A small helical binder for a lobster protein, one substitution at a time

The target is ZBED8-like 3, a protein from the American lobster, Homarus americanus; the stretch used here may be only one domain of it. The binder is a minibinder of 64 residues, built mainly from three helices. Both the structures and the binding outcomes below were computed from modeled complexes of the two proteins; nothing was measured.

Target sequence: MKSIEAKAMISYLADIFGKLNALNKELQGEQKTLMDCKTKMFGFISKLGFLKAHVLRNNLSHFPHLSKCVPSQNVLQIISENLSNLHDDLSDRFFDLKQINFPSWVAQPFLFTWENNDCLAKMESD

Starting design: MNISFKYFLKILKEALEDIKEDEEDNPSLIAKLDKFIELAELMSTSYDYEEASKYAEEILELSD

Folding the sequences together gives this model.
């Protein structure tokens, strides 16, 4: 593998670590409720799917360092697989957080419309 | 351990061994590459991605 490909891979890591650092600062900043943390994490997980779709279309606009490179299709495929792995890992961790009982004051229907009660009903039937 | 980066870092480490052979007269770059990989592999035990990002940016400037 040539230094150009390694430079592209390092550029991707700089970009994705920057995104993870920003998420981490949002979770550690001002005092946050558990609901706020779930909202931030779920939004980031959804963004990972969005980013993978862009990478597969050779759209690197969300990757400032990587966009300065000309990554090969092989490197783009490796990056897309990493985005999928990160998405799946965080989704598994987020699923565990959904199992934590919340006080009634966190019942905000809008924030969990697609995961409201359907997830709990399915877990109970299984 | 951060399993989501394990495979990516394996591929990158193999590529960096090739670069170390090609850049044998650039010890400053090699030292920064080694430190960056160390930081990236430790991310499962730390949430401080800022230091890893800074080393990656320094490596990219040195490789210009």
């Amino acid at each position: 593998m040539k230094s150009i490909e390694a430079k592209a891979m390092i550029s991707y890591l700089a970009d994705i670590f920057g995104k993870l650092n920003a998420l981490n600062k949002e979770l550690q900043g001002e005092q946050k409720t558990l609901m706020d943390c779930k909202t931030k994490m779920f939004g980031f997980i959804s963004k990972l799917g969005f980013l993978k779709a862009h990478v597969l279309r050779n759209n690197l606009s969300h990757f400032p360092h990587l966009s300065k490179c000309v990554p090969s299709q092989n490197v783009l495929q490796i990056i897309s697989e990493n985005l999928s792995n990160l998405h799946d890992d965080l989704s598994d961790r987020f699923f565990d957080l959904k199992q934590i009982n919340f006080p009634s004051w966190v019942a905000q229907p809008f924030l969990f419309t697609w995961e409201n009660n359907d997830c709990l009903a399915k877990m109970e039937s299984d | 351990m951060n399993i989501s980066f394990k495979y990516f870092l394996k591929i990158l480490k193999e590529a960096l061994e090739d670069i170390k052979e090609d850049e044998e007269d650039n010890p400053s770059l090699i030292a920064k590459l080694d430190k960056f990989i160390e930081l990236a592999e430790l991310m499962s035990t730390s949430y401080d991605y800022e230091e890893a990002s800074k080393y990656a940016e320094e490596i990219l400037e040195l490789s210009d």

The site on the target is mostly helical. Its center is greasy, with Leu13, Ile16, Phe17 and Leu20 on one stretch and Ile78, Ile79 and Leu86 on another. Polar and charged residues are scattered around them, among them Lys7, Asn21, Lys25, His65, Asn82, Asp89 and Arg93. In the starting model, the binder's first helix lies against both stretches, while its second and third helices cover the area around target Phe17. Each variant below was built on the running best, meaning the best design up to that point.

The first variant combined Met1→Pro, at the binder's N-terminus, with Ala52→Asn, on its third helix. Bottom line on the pair: improved binding, by prediction, so it became the running best. Met1 had no lasting contact with the target, whereas Pro1 made a hydrogen bond through its backbone to target Arg93. Residue 52 touched target Phe17 before and after. The new bond may have helped, but the two substitutions were not separated.

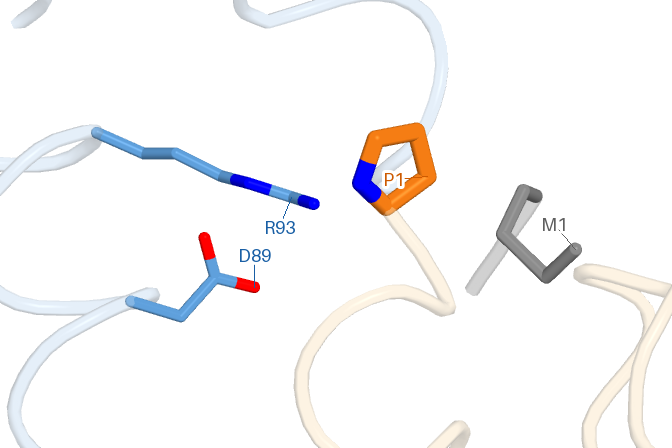
Met1→Pro beside target residues Asp89 and Arg93, with the old side chain in gray, the new one in orange and the target in blue; the old binder is laid onto the new pose. In every panel, a dashed line is a polar contact in that particular model; a bond that most other predictions lack is treated as absent in the text.

Next came Phe5→Trp on the first helix, together with Glu50→Lys on the third. A quick pass on this variant: it seemed to hurt binding badly in the predictions, and the running best stayed in place. Trp5 kept most of Phe5's greasy neighbors but lost target Leu20. Lys50 had only a grazing contact with target Asn21, and the Pro1 bond to Arg93 disappeared. Glu50 had paired with target Lys25 in the starting model, so a positive charge there was probably unwelcome, though Trp5 may share the blame.

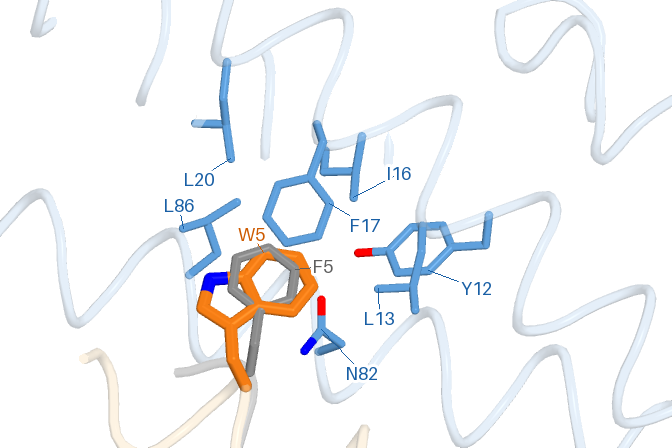
Phe5→Trp among target residues Tyr12, Leu13, Ile16, Phe17, Leu20, Asn82 and Leu86.

The next variant had a single substitution, Leu9→Ile, on the first helix. With the running best as reference, the binder's predicted affinity for the target increased, and the variant was carried forward. Both side chains made only marginal contact with target Leu13. The contacts do not explain the gain.

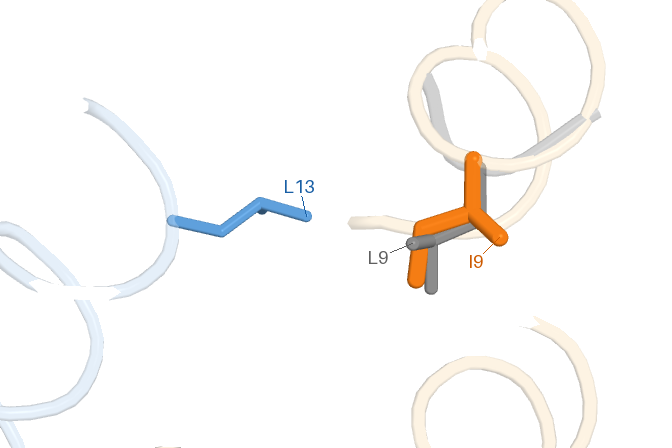
Leu9→Ile beside target residue Leu13.

Another single substitution followed, Leu12→Val, one turn further along the same helix. Bottom line: predicted binding was about the same, and the running best was kept. Leu12 touched target Ala6, Met9 and Ile10; Val12 held on to Met9 and Ile10 but gave up Ala6. Valine is smaller but just as nonpolar, which may be why so little changed.

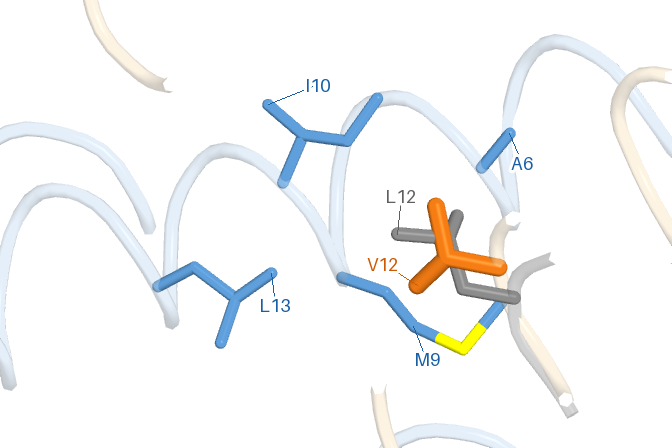
Leu12→Val near target residues Ala6, Met9, Ile10 and Leu13.

Two positions on the third helix changed in the next variant, Tyr49→Val and Glu57→Lys. On a quick pass, the pair seemed to hurt binding, with a large predicted loss, and it was not carried forward. Tyr49 had lain against target Phe17, Leu20 and Asn21; Val49 no longer touched Phe17. Glu57 had a hydrogen bond to target His65, and Lys57 had no lasting contact at all. Losing an aromatic ring at one position and an acid at the other could each have contributed.

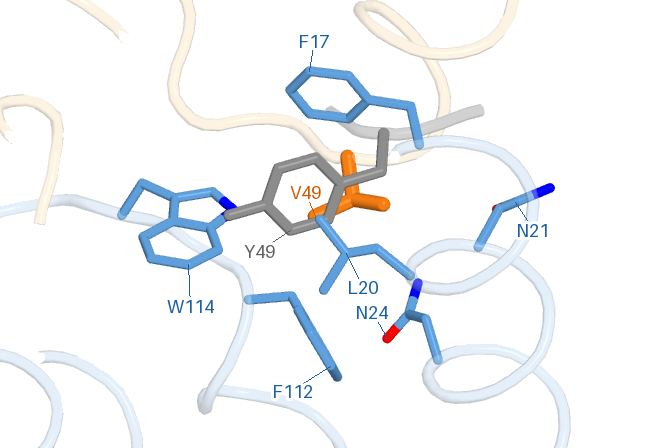
Tyr49→Val near target residues Phe17, Leu20, Asn21, Asn24, Phe112 and Trp114.

Leu12→Gly was then paired with Met43→Leu, on the second helix. Relative to the running best, predicted affinity decreased sharply, and the running best stood. Leu12 had its contacts with Ala6, Met9 and Ile10, and Met43 touched target Leu13 and Phe17. The model could not place this variant reliably, so its new contacts cannot be read. Glycine has no side chain to offer a greasy surface, a likely problem, but the effect of Leu43 is unknown.

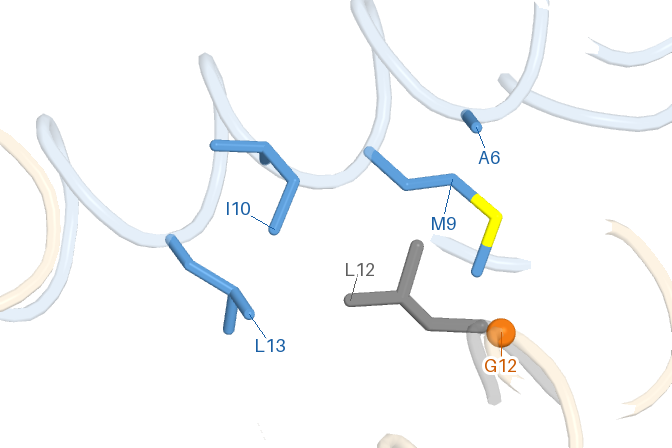
Leu12→Gly near target residues Ala6, Met9, Ile10 and Leu13, with the variant laid onto the earlier design's pose.

The next variant brought in two lysines: Tyr47→Lys, in the loop before the third helix, and Ser53→Lys, on that helix. Bottom line: much poorer binding was predicted, and the variant was dropped. Tyr47 had a hydrogen bond to target Arg93, which Lys47 lost. Lys53 kept Ser53's contact with target Phe17 and added Gly18. Like charges repel, so a lysine facing Arg93 is a plausible culprit, though Lys53 cannot be cleared.

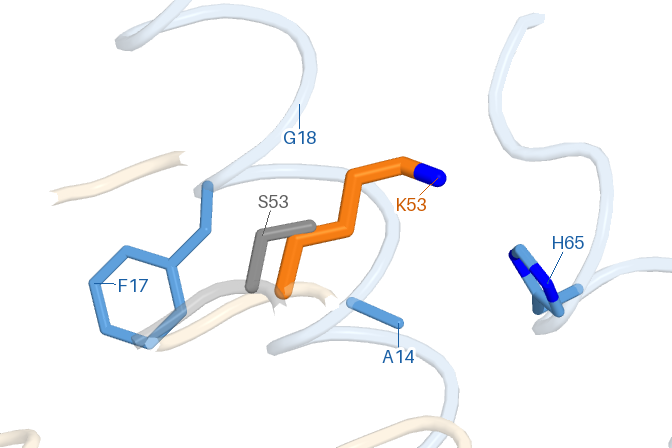
Ser53→Lys near target residues Ala14, Phe17, Gly18 and His65.

Phe5→Leu was tried alongside Leu12→Val. The quick pass: this pair seemed to hurt binding a great deal, by prediction, so the running best was unchanged. Of the six target residues Phe5 touched, Leu5 kept only Phe17. Pro1 gained contacts with target Leu90 and Arg93, and Ser4 gained a hydrogen bond to the backbone of Asn85, but Ile11, Ser53 and Ala56 each lost one. Leu12→Val had been about neutral alone on this same design, so the loss points mainly to Leu5, which is smaller and has no aromatic ring.

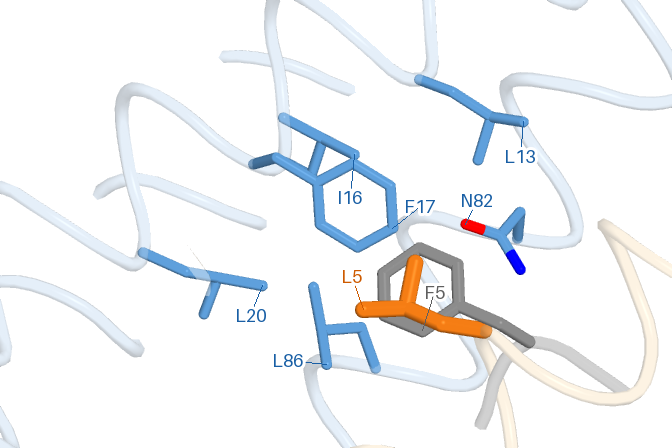
Phe5→Leu among target residues Leu13, Ile16, Phe17, Leu20, Asn82 and Leu86.

Ile11→Met, on the first helix, was combined with Ser53→Gln, on the third. Against the running best, the binder's predicted affinity for the target increased, and this variant took over. Ile11 had touched target Met9 and Ile78, while Met11 kept only Ile78. Gln53 stayed against Phe17 and added Gly18. Glutamine's longer, uncharged side chain may account for that extra reach, but the gain belongs to the pair.

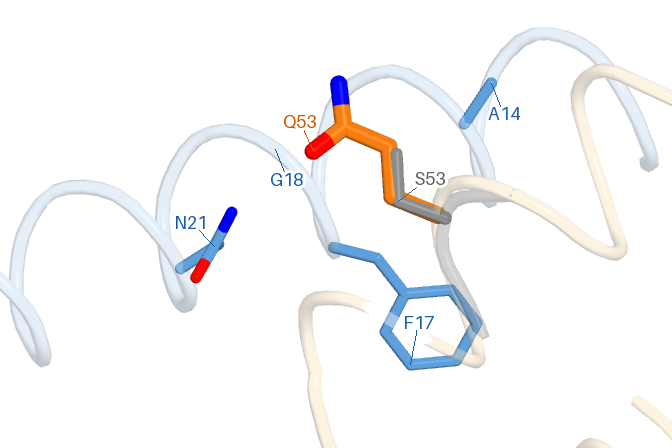
Ser53→Gln near target residues Ala14, Phe17, Gly18 and Asn21.

Ala56→Glu, on the third helix, was joined by Asp64→Ser, at the C-terminus. Bottom line: far poorer binding, as predicted, and the running best held. Ala56 had sat against target Leu13 and Ala14; Glu56 kept only Ala14. Asp64 had a salt bridge with target Lys7, and uncharged Ser64 could not replace it. The binder also shifted in the model, and Glu50 and Gln53 lost their contacts. A charge set against nonpolar neighbors and a missing salt bridge are both reasonable suspects.

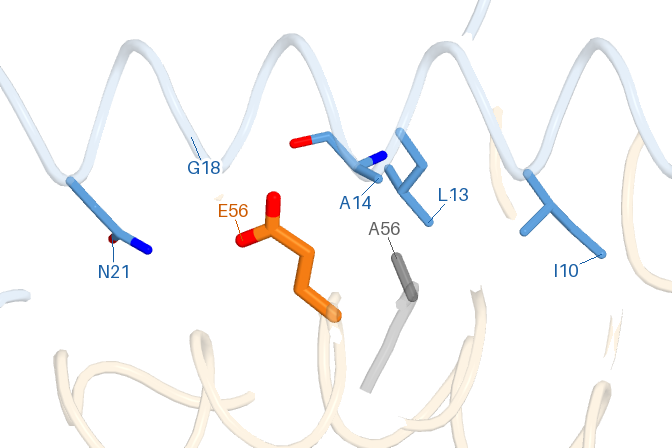
Ala56→Glu near target residues Ile10, Leu13, Ala14, Gly18 and Asn21.

Two first-helix positions were changed next, Ser4→Phe and Ala15→Val. A quick pass suggested a strongly harmful effect on predicted binding, and the pair was set aside. Ser4 had a backbone hydrogen bond to target Asn82, another hydrogen bond to Asp89, and contact with Leu86. Ala15 had no lasting contact. The variant had no dependable placement in the model. Phenylalanine's side chain cannot form a hydrogen bond as serine's can, which may matter in this more polar corner.

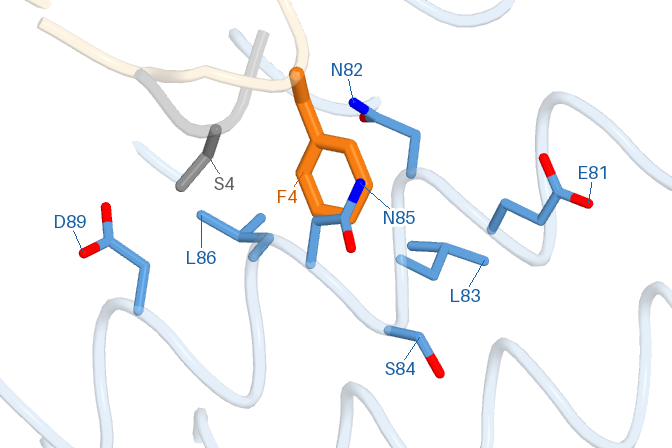
Ser4→Phe near target residues Glu81, Asn82, Leu83, Ser84, Asn85, Leu86 and Asp89, with the variant laid onto the earlier design's pose.

On the third helix, Glu50→Asp was paired with Leu60→Met. With the running best as reference, predicted affinity dropped by a wide margin, and the running best remained. Asp50 kept its contact with target Asn21 and added a hydrogen bond to it. Met60 kept Leu60's neighbors, Ile10, Ser11 and His65, and added Ala14. The only listed loss was Glu57's contact with His65, so the contacts do not explain a drop of this size.

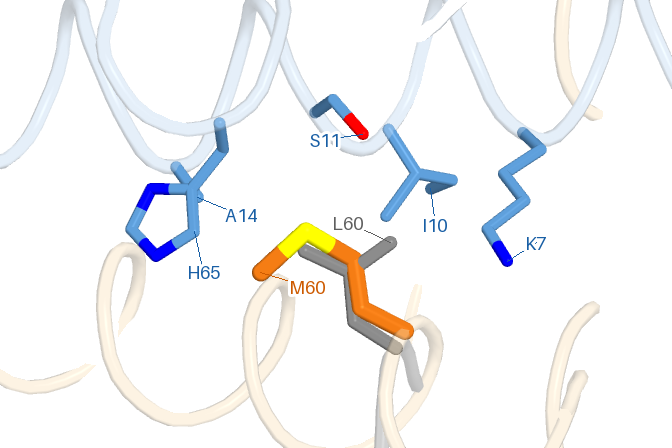
Leu60→Met near target residues Lys7, Ile10, Ser11, Ala14 and His65.

Phe5→Glu came with Ile59→Thr, on the third helix. Bottom line: much poorer predicted binding, with no change to the running best. Glu5 kept only target Phe17 from Phe5's set of neighbors. Thr59 still touched target Ile10, and small contacts appeared from Ser4 to Asn85 and from Ile9 to Leu13. A negative charge suits this largely greasy pocket poorly, the likeliest reason, although Thr59 was not tested alone.

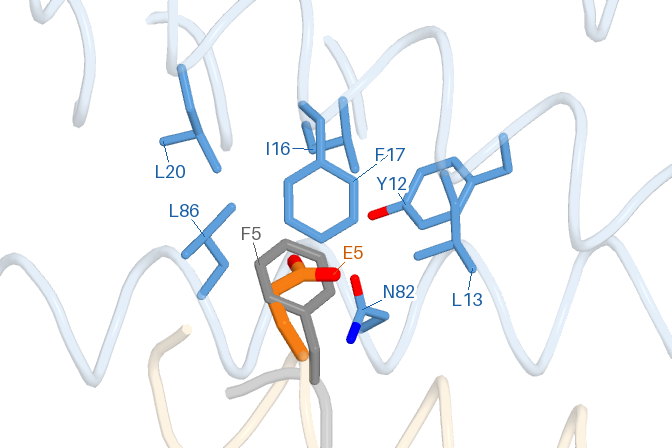
Phe5→Glu among target residues Tyr12, Leu13, Ile16, Phe17, Leu20, Asn82 and Leu86.

The opposite charge appeared in the next variant, Phe5→Arg with Ala56→Gly. On a quick pass, it too seemed to hurt binding severely in the predictions, and it was not kept. The model gave no trustworthy placement, so only the old contacts can be discussed: Phe5 in its greasy pocket, and Ala56 against target Leu13 and Ala14. Arginine's charge is again a poor match for the pocket, while the part played by Gly56 is unclear.

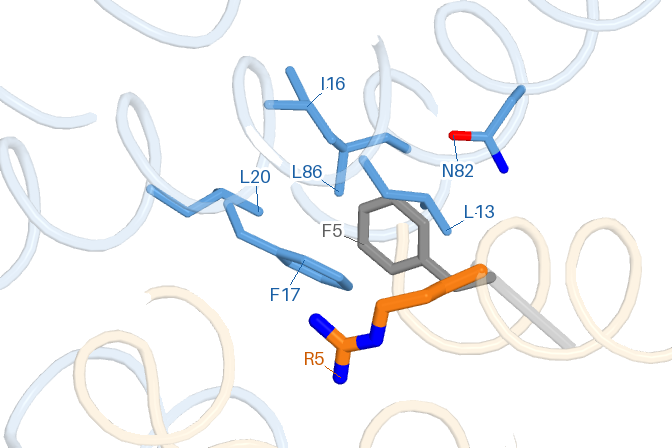
Phe5→Arg among target residues Leu13, Ile16, Phe17, Leu20, Asn82 and Leu86, with the variant laid onto the earlier design's pose.

Phe8→Trp, on the first helix, was combined with Leu60→Tyr, on the third. Compared with the running best, predicted affinity decreased greatly, and the variant went no further. Phe8 had touched target Met9, Tyr12, Leu13, Ile78, Ile79 and Asn82, and Leu60 had touched Ile10, Ser11 and His65. No reliable placement came out of the model. Both new side chains are bulkier, so crowding is possible at either position.

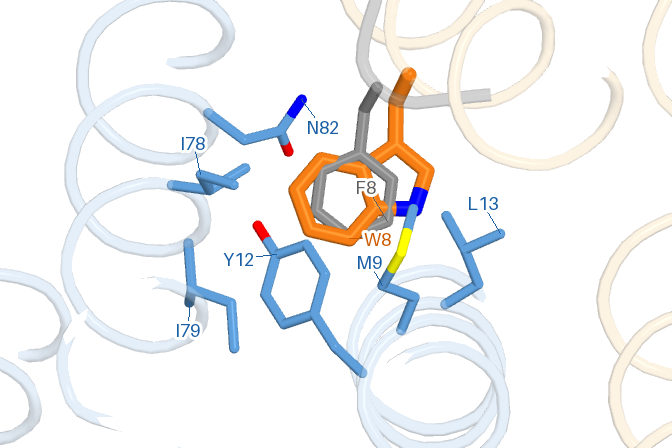
Phe8→Trp among target residues Met9, Tyr12, Leu13, Ile78, Ile79 and Asn82.

Phe8→Tyr was then tried with Asn52→Asp. Bottom line: a large loss of binding was predicted, and the running best stayed. Asn52 had rested against target Phe17. Once more the variant could not be placed with confidence. Tyrosine adds a polar hydroxyl among mostly nonpolar neighbors, and aspartate puts a charge near an aromatic ring; either could have done harm.

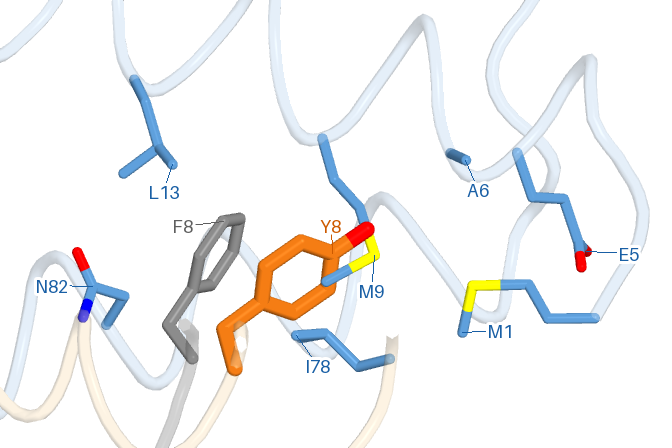
Phe8→Tyr near target residues Met1, Glu5, Ala6, Met9, Leu13, Ile78 and Asn82, with the variant laid onto the earlier design's pose.

The last variant carried Tyr49→Lys and Leu60→Met, both on the third helix. The quick pass: it seemed to hurt binding heavily, by prediction, and was not adopted. Tyr49 had covered target Phe17, Leu20 and Asn21, and the model found no dependable placement for the variant. Lysine has no aromatic ring and adds a positive charge close to target Lys25, a probable handicap, though Met60 was present as well.

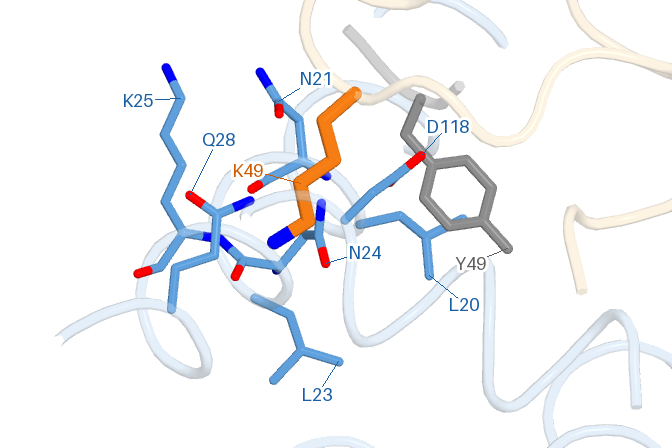
Tyr49→Lys near target residues Leu20, Asn21, Leu23, Asn24, Lys25, Gln28 and Asp118, with the variant laid onto the earlier design's pose.

The overall best was therefore the variant that introduced Met11 and Gln53, on top of Pro1, Ile9 and Asn52. Its predicted binding was far better than the starting design's, and its interface was modeled with confidence.

Final design: PNISFKYFIKMLKEALEDIKEDEEDNPSLIAKLDKFIELAELMSTSYDYEENQKYAEEILELSD

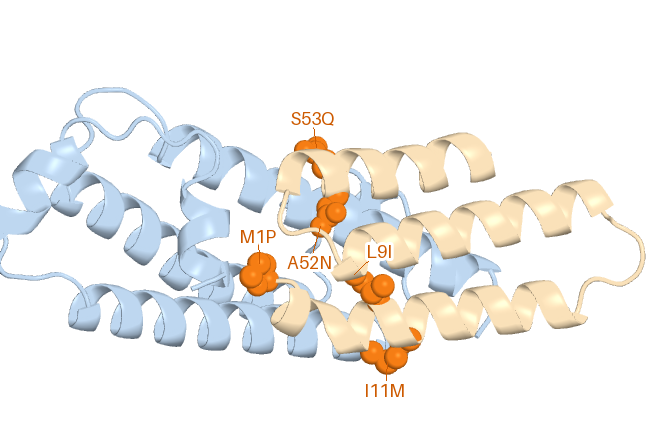
The whole final complex, with the target in pale blue, the binder in pale orange, and the side chains that differ from the start as orange spheres.

What does this target want from a binder? The predictions favor, above all, phenylalanine at position 5, set among target Leu13, Ile16, Phe17, Leu20 and Leu86. Tryptophan, leucine, glutamate and arginine all came with large predicted losses there, and the leucine case is the clearest. Phenylalanine also looks best at position 8, as does tyrosine at 49, but their replacements were always tested with a partner. Position 12 needs a nonpolar side chain and tolerates valine as well as leucine.

Around that core, smaller details seem to count. The predictions favor keeping Ser4 near target Asn82 and Asp89, a small alanine at 56, and leucine at 60. At 53, glutamine appeared in a better pair and lysine in a worse one. At the edges, it looks sensible to keep acids at 50, 57 and 64, near target Lys25, His65 and Lys7, and Tyr47 beside Arg93. What to avoid, as far as the predictions go, is charge in the greasy center and added positive charge near the target's own lysines and arginine. Most of these edge lessons come from paired substitutions, so they are best treated as leads to test one at a time.